# A nanobody against a plant DM2 domain-containing protein

The target was a DM2 domain-containing protein from Mesangiospermae, possibly a single domain of it, with this sequence: MSSSTTRPKLGPQEGPLLPQSQHHRLQNHLWLDHRAFSKVAPVSPALRKFLGAPESSRTDAVKKIWEYIKLHNLQNPADKREIYCDEKLKTIFNGKDKVGFLEIGKLLSAHFVKTD

The starting design was a nanobody (VHH) of 123 residues: QVQLVESGGGLVQAGGSLRLSCAASGATSDLNLMTWFRQAPGKEREFVAAVRLFDGDTTYLPSVKGRFTISRDNAKNTVYLQMSSLKPEDTAVYYCGGYGIGGSPSTPYGEYWGQGTQVTVSS

All structures and binding effects described here were predicted by computation, and none was measured in a laboratory. Residues are numbered sequentially along each chain, not by an antibody scheme.

The nanobody sat on the target using its three binding loops (CDRs) and part of its framework. Binder Leu33, Phe47, Ala50 and Thr59 gathered around target Phe101, while binder Phe37 and Tyr99 covered target Leu102. Binder Arg52, Phe54 and Ile101 lay along the target helix carrying Arg58, Val62, Lys63 and Trp66. In CDR2, Asp55 and Asp57 formed salt bridges with target Lys70 and Lys80, respectively, and Thr58 made a backbone hydrogen bond to Lys80. Elsewhere, CDR1 reached target His34, and binder Tyr109 rested on target Gly105 and Lys106. Each mutant was made from the best design so far, called the working design, and compared with it.

1. S29V changed a CDR1 serine that made a backbone hydrogen bond to target His34. The mutant ranked far lower than the working design. It could not be placed reliably on the target, so its contacts were unknown. A branched valine may have favored a different loop shape, which is one way a side chain can disturb a backbone contact.

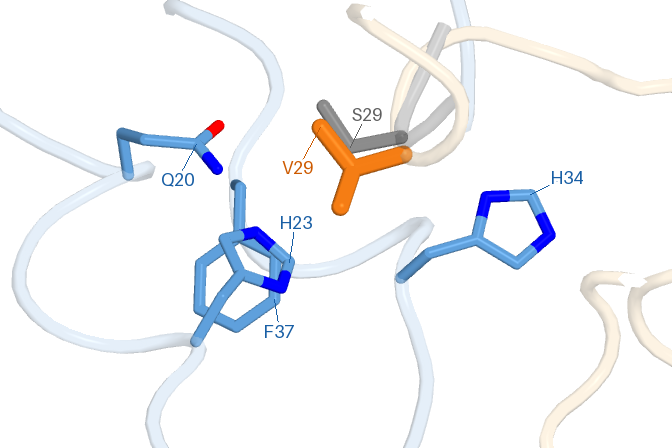
S29V is shown near target His34 and Phe37, with the old side chain gray, the new one orange and target residues blue. In every panel, a dashed line is a polar contact in that particular model; a bond that most other predictions lack is treated as absent in the text.

2. D55F put phenylalanine in place of the CDR2 aspartate paired with target Lys70. This was predicted to destabilize the complex greatly, and no dependable pose emerged. The likely cost was the salt bridge, since a neutral ring cannot balance a lysine's charge, although the added bulk may also have mattered.

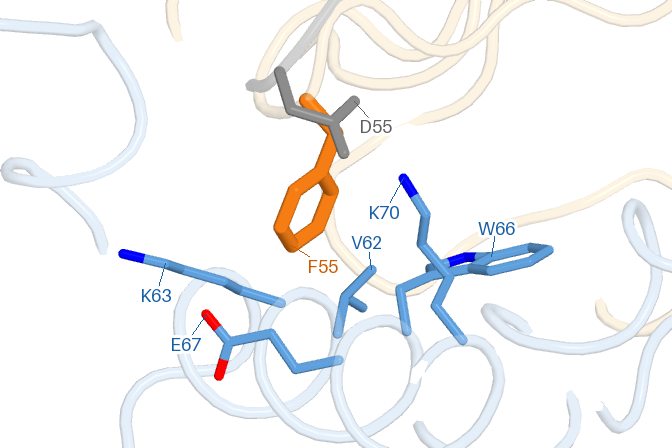
D55F is shown beside target Trp66, Glu67 and Lys70.

3. T35Y enlarged a CDR1 threonine that only grazed target Leu102. The design ranked much lower. Tyr35 did pack against Leu102, but the binder shifted. Binder Phe37 and Tyr99 already covered that leucine in the working design, so another ring may have crowded the site. A new contact can cost more than it brings.

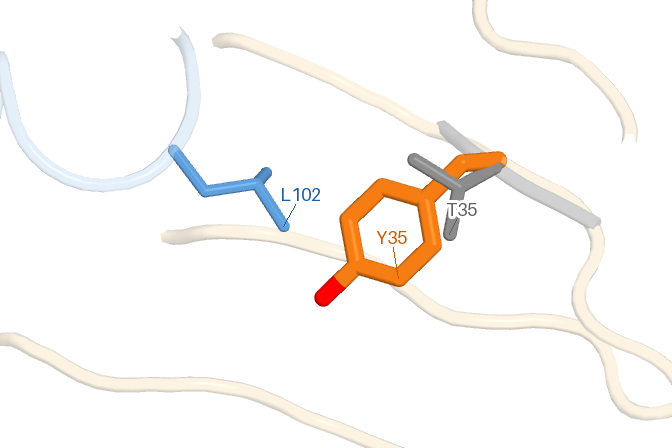
T35Y is shown with target Leu102.

4. T59S removed a methyl group from the CDR2 threonine lying against target Lys80 and Phe101. A large destabilization of the complex was predicted, with no trustworthy placement of the binder. Serine keeps the hydroxyl, which suggested that threonine's methyl and branched shape mattered, either for packing or for holding the local backbone steady.

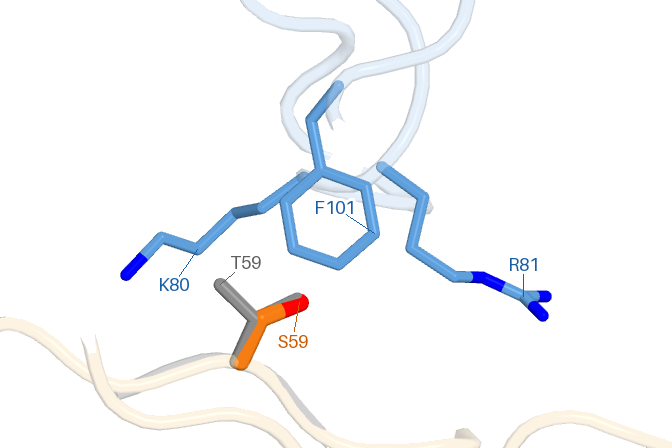
Binder change T59S is shown among target Lys80, Arg81 and Phe101.

5. Y99P/I101M altered CDR3, where Tyr99 touched target Leu102 and Ile101 touched target Arg58 and Val62. The pair ranked lower. In a different pose, Pro99 still met Leu102, while Met101 lay against target Phe37, Thr59 and Val62. Proline restricts the backbone and methionine is more flexible than isoleucine, so either could have redirected the loop.

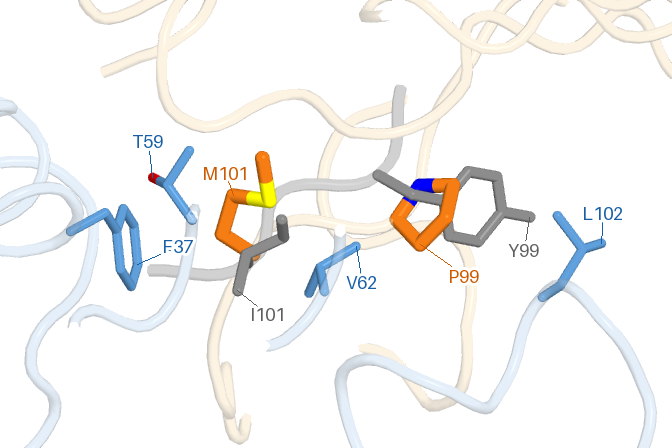
Y99P/I101M is shown with target Phe37, Thr59, Val62 and Leu102.

6. S29R/D57S replaced both the CDR1 serine bonded to target His34 and the CDR2 aspartate paired with target Lys80. Together they were predicted to destabilize the complex severely, and the binder's position was left uncertain. Losing the salt bridge was a plausible cause, but this mutant could not separate that from the arrival of a long, positive arginine.

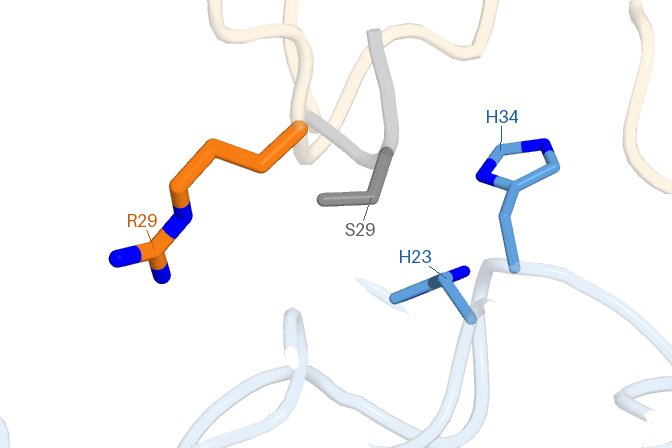
The S29R change is shown near target His23 and His34.

7. S104N/P105S changed neighboring CDR3 residues that had no consistent contact with the target. The ranking was essentially unchanged, and the working design was kept. The pose shifted, with Asn104 brushing target Phe37, Ser105 staying free, and binder Thr59 gaining contact with target Arg81. This stretch probably tolerated the changes because it carried little of the interface.

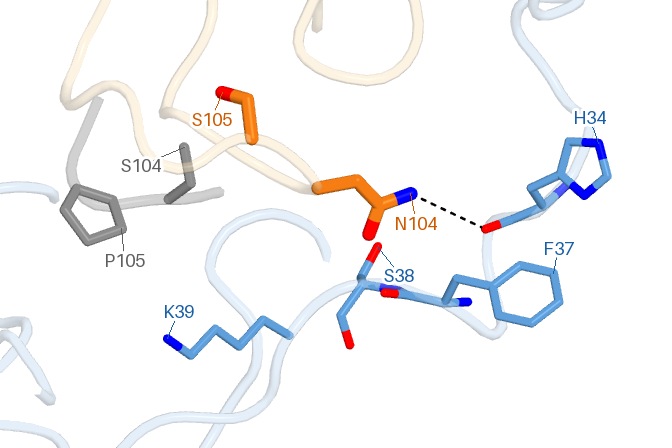
S104N/P105S is shown near target Phe37, Ser38 and Lys39.

8. N32E replaced a CDR1 asparagine that scarcely reached target Val62. The mutant ranked higher and became the working design. Glu32 packed against Val62, and in the shifted pose binder Asn74 gained a hydrogen bond to target Trp31. Glutamate's extra methylene probably supplied the reach, and its negative charge may have suited a site rich in lysine and arginine.

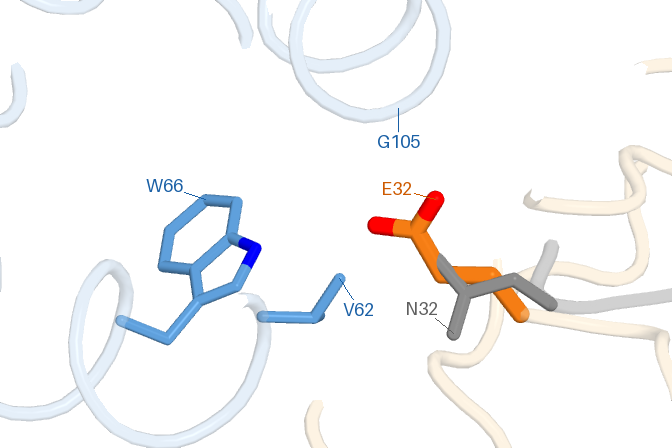
N32E is shown with target Val62, Trp66 and Gly105.

9. F54E/Y109F changed the CDR2 ring resting on target Val62, Lys63 and Trp66, along with the CDR3 tyrosine on target Gly105 and Lys106. The result ranked far below the working design and had no reliable pose. Exchanging a well-packed aromatic ring for a charge seemed the harsher change, though the loss of the tyrosine hydroxyl was not tested alone.

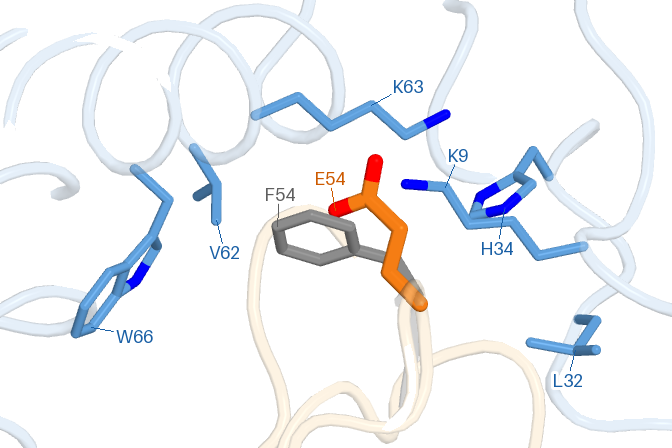
The F54E change is shown beside target Val62, Lys63 and Trp66.

10. D30Q/D57N turned two binder acids into neutral amides. Asp30 in CDR1 had no lasting target contact, whereas Asp57 in CDR2 now bridged both target Lys70 and Lys80. The changes were predicted to destabilize the complex strongly, and no clear binding arrangement was found. Asparagine keeps roughly the shape of aspartate, so suspicion fell on the lost charge at position 57, without clearing D30Q.

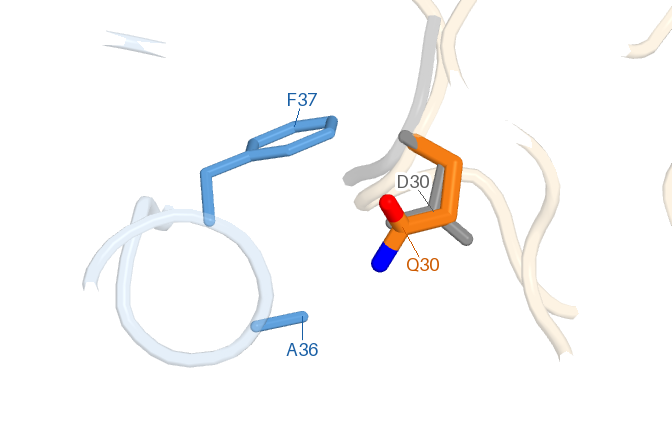
The D30Q change is shown near target Ala36 and Phe37.

11. D57S, this time alone, removed the CDR2 carboxylate that engaged target Lys70 and Lys80. It ranked far lower, and the binder could not be positioned with confidence. Replacing Asp57 was thus enough for a large drop, most likely through the lost salt bridges. The same explanation fitted both earlier pairs that had neutralized this position.

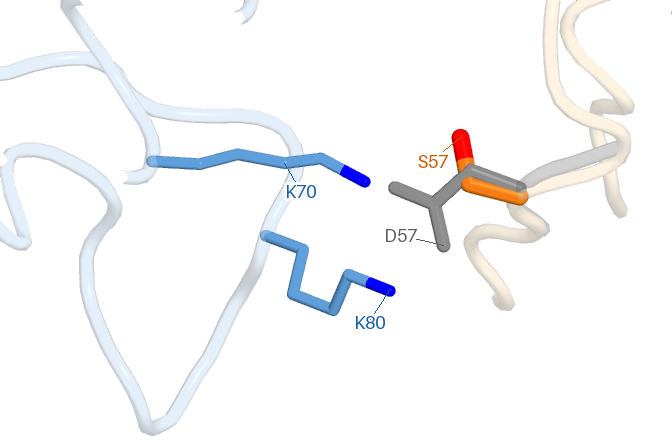
D57S is shown with target Lys70 and Lys80.

12. E32L/Y109F removed polar groups from binder Glu32, which lay on target Val62, and binder Tyr109, which lay on target Gly105 and Lys106. The prediction was a much less stable complex. Leu32 and Phe109 kept those same partners, but the binder adopted a different pose. The contacts alone did not explain the drop; perhaps position 32 needed a polar tip as well as packing, though neither change was isolated.

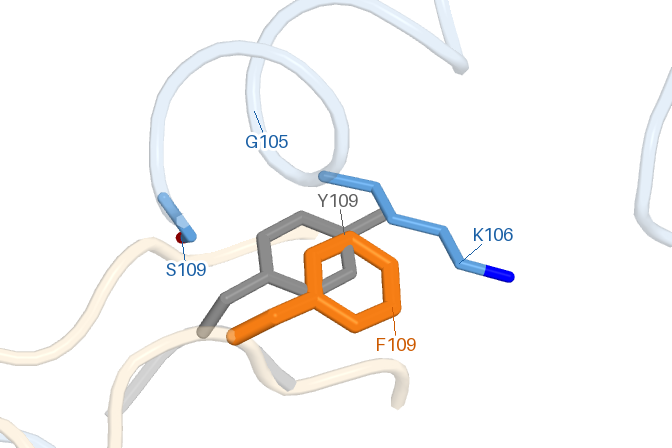
The Y109F change is shown beside target Gly105, Lys106 and Ser109.

13. S29N/L31V altered CDR1, where Ser29 now lightly touched target Asp33 and Ala36, and Leu31 leaned on target Trp31. This mutant ranked much lower and yielded no credible pose. The shorter valine may have lost its reach to Trp31, or asparagine may have disturbed the loop. Every replacement of Ser29 so far had fared poorly, but only valine had been tried alone.

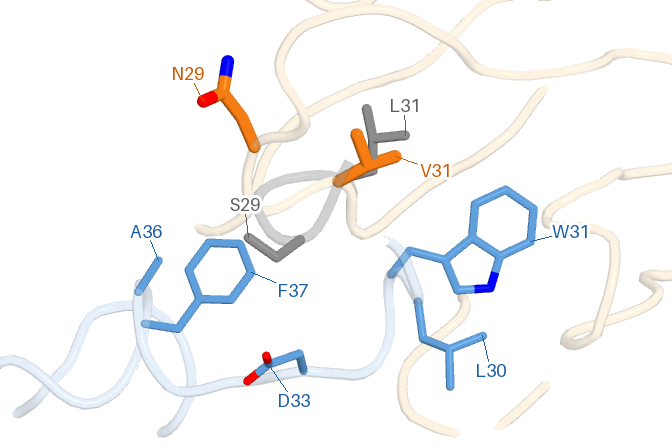
S29N/L31V is shown with target Trp31, Asp33 and Ala36.

14. L33Y/Y109L changed the CDR1 leucine on target Phe101 and the CDR3 tyrosine on target Gly105 and Lys106. The pair was predicted to stabilize the complex and joined N32E in the working design. Tyr33 spanned target Trp66, Phe101 and Leu102, while Leu109 only skimmed Lys106. As the pose shifted, binder Thr35 also settled against Leu102. A ring linking the target helix to the neighboring hydrophobic patch was an appealing explanation, but the smaller residue at 109 may have helped the binder move into place.

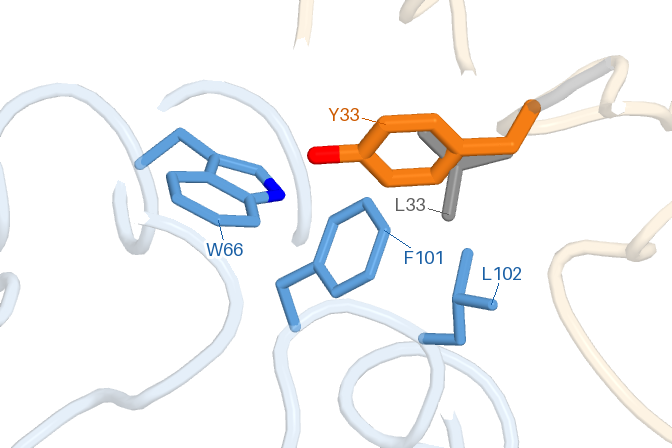
The L33Y change is shown among target Trp66, Phe101 and Leu102.

15. T59D introduced an acid where the CDR2 threonine contacted target Lys80 and Phe101. The mutant ranked far lower. In a shifted pose, Asp59 formed a salt bridge with target Arg81, but it also sat near the negative target Asp79 and no longer made the old packing contacts. As with T59S, the loss of threonine's fit was a likely cause, here perhaps compounded by repulsion.

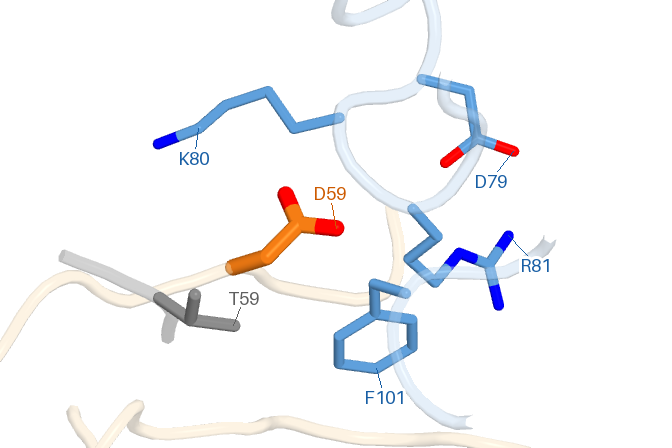
Binder change T59D is shown with target Asp79, Lys80, Arg81 and Phe101.

16. G103E/P105S replaced two CDR3 residues, neither in regular contact with the target. It ranked about level with the working design and was not carried forward. Glu103 packed against target Phe37, Ser57 and Arg58, and hydrogen-bonded to the target backbone at Lys39, Arg58 and Thr59, as well as to that threonine's side chain. Ser105 remained free, and a shift brought binder Ser29 onto target Phe37. Why these contacts brought no gain was unclear; the cost of drawing a carboxylate out of water, or of losing proline's rigidity, may have offset them.

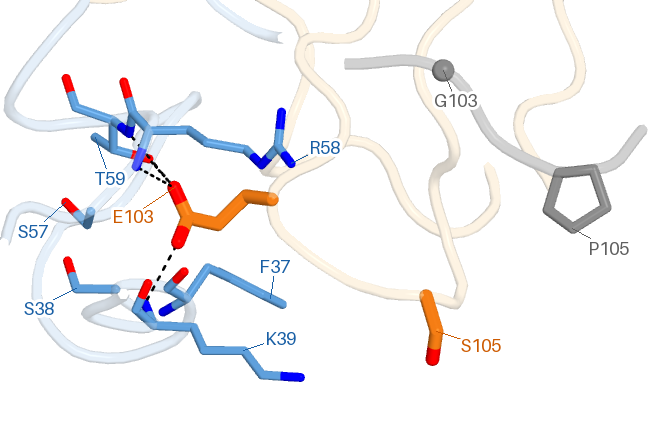
G103E/P105S is shown near target Phe37, Lys39, Arg58 and Thr59.

17. G102K added a long, positive side chain to a CDR3 glycine that made only glancing contact with target Gly105 and Ser109. The change was predicted to destabilize the complex. Lys102 lay against target Phe37 and Arg58, and the pose shifted, bringing binder Asn77 onto target Leu30. Repulsion from Arg58, or the loss of glycine's backbone freedom, probably outweighed the added packing.

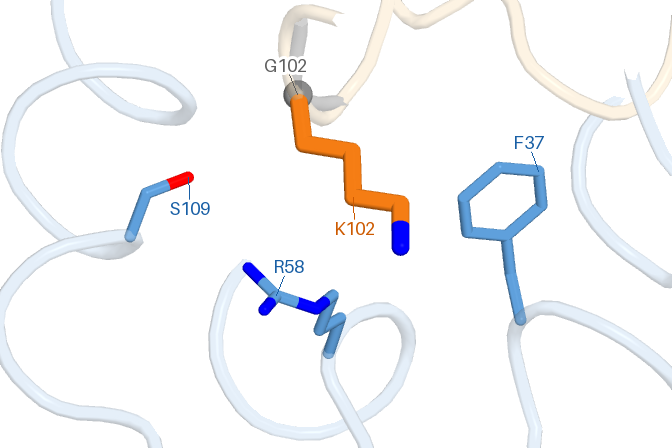
G102K is shown with target Phe37, Arg58 and Ser109.

18. E32D/G102R put arginine at that same glycine and shortened binder Glu32, which by now touched target Val62 and hydrogen-bonded to target Trp66 and the backbone of Gly105. The combination ranked far lower. Asp32 lost those hydrogen bonds and hardly reached Val62, while Arg102 pressed against the like-charged target Arg58. The pose shifted, and binder Thr28 met target Trp31. Both changes plausibly hurt, one by giving up reach and the other by repeating the charge conflict seen with lysine.

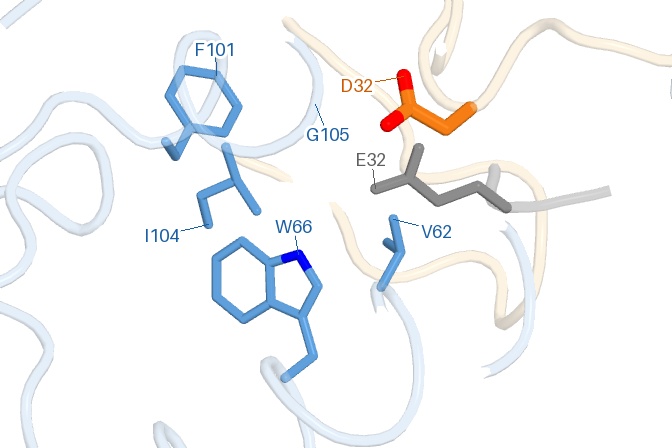
The E32D change is shown beside target Val62, Trp66 and Gly105.

19. L53V/G103E changed a CDR2 leucine and a CDR3 glycine, both without a persistent target contact. The mutant ranked higher and became the working design. In a different pose, Val53 still had no regular partner, while Glu103 packed against target Lys39 and Arg58 and hydrogen-bonded to target Thr59 and the backbone of Arg58 and Thr59. Those last two residues begin a helix, where exposed backbone NH groups often welcome a carboxylate. Yet G103E had brought no gain alongside P105S, so the benefit could not be assigned to it alone. Val53 may have adjusted CDR2, or keeping Pro105 may have mattered.

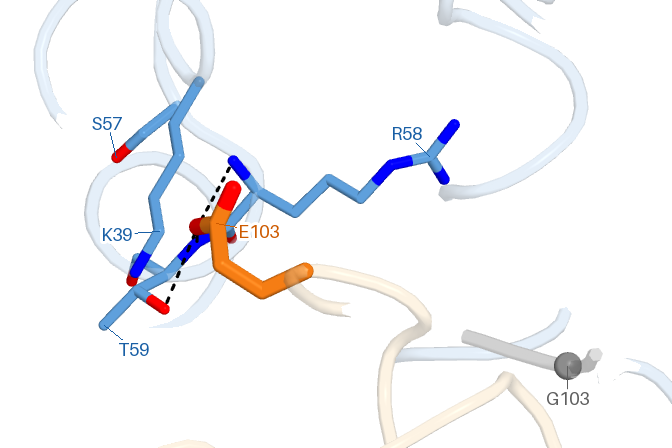
The G103E change is shown with target Lys39, Ser57, Arg58 and Thr59.

The best design overall carried N32E/L33Y/L53V/G103E/Y109L. It ranked far higher than the starting design, and its interface was predicted with confidence. Its sequence was: QVQLVESGGGLVQAGGSLRLSCAASGATSDLEYMTWFRQAPGKEREFVAAVRVFDGDTTYLPSVKGRFTISRDNAKNTVYLQMSSLKPEDTAVYYCGGYGIGESPSTPLGEYWGQGTQVTVSS

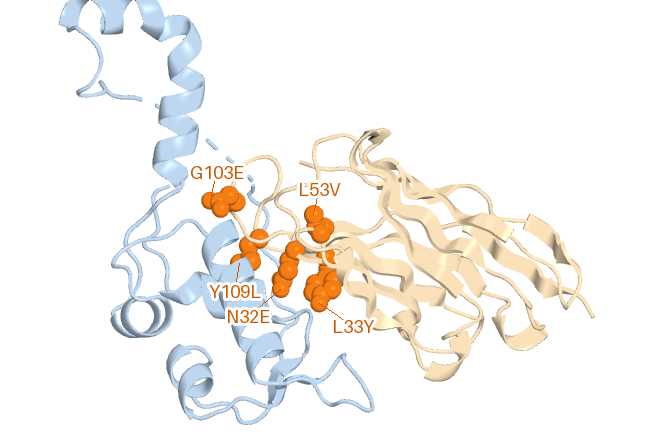
The final complex is shown with the target pale blue, the binder pale orange and the side chains that differ from the start as orange spheres.

Taken together, the predictions favored a binder that covered target Phe101 and Leu102 and the nearby helix face at Val62 and Trp66 with closely fitting, largely nonpolar side chains. In the final design, the binder's aromatic Tyr33, Phe37, Phe47, Phe54 and Tyr99 did much of this, helped by Ala50 and Ile101. Modest size was preferred at binder positions 35 and 59, where threonine outranked tyrosine at the first and both serine and aspartate at the second. Tyr33 was favored together with Leu109, and the framework contacts were never varied.

Around that core, the predictions favored acidic side chains with the reach to meet specific partners. The clearest cases were binder Asp55 and Asp57, facing target Lys70 and Lys80, and binder Glu32, long enough to lie on target Val62 while bonding to Trp66 and Gly105. Binder Glu103 at the start of the target helix was favored in company with Val53, and in that final pose binder Asp30 also paired with target Lys39.

The predictions disfavored neutralizing the CDR2 aspartates, placing a positive residue at binder position 102 near target Arg58, and putting an acid at binder position 59 near target Asp79. They also favored keeping binder Ser29 and, on the weaker evidence of paired changes, Leu31, Phe54, Tyr99 and Ile101. Extra contacts alone were a poor guide: the designs that ranked higher added them while preserving the packing around target Phe101 and the acids facing the target's lysines.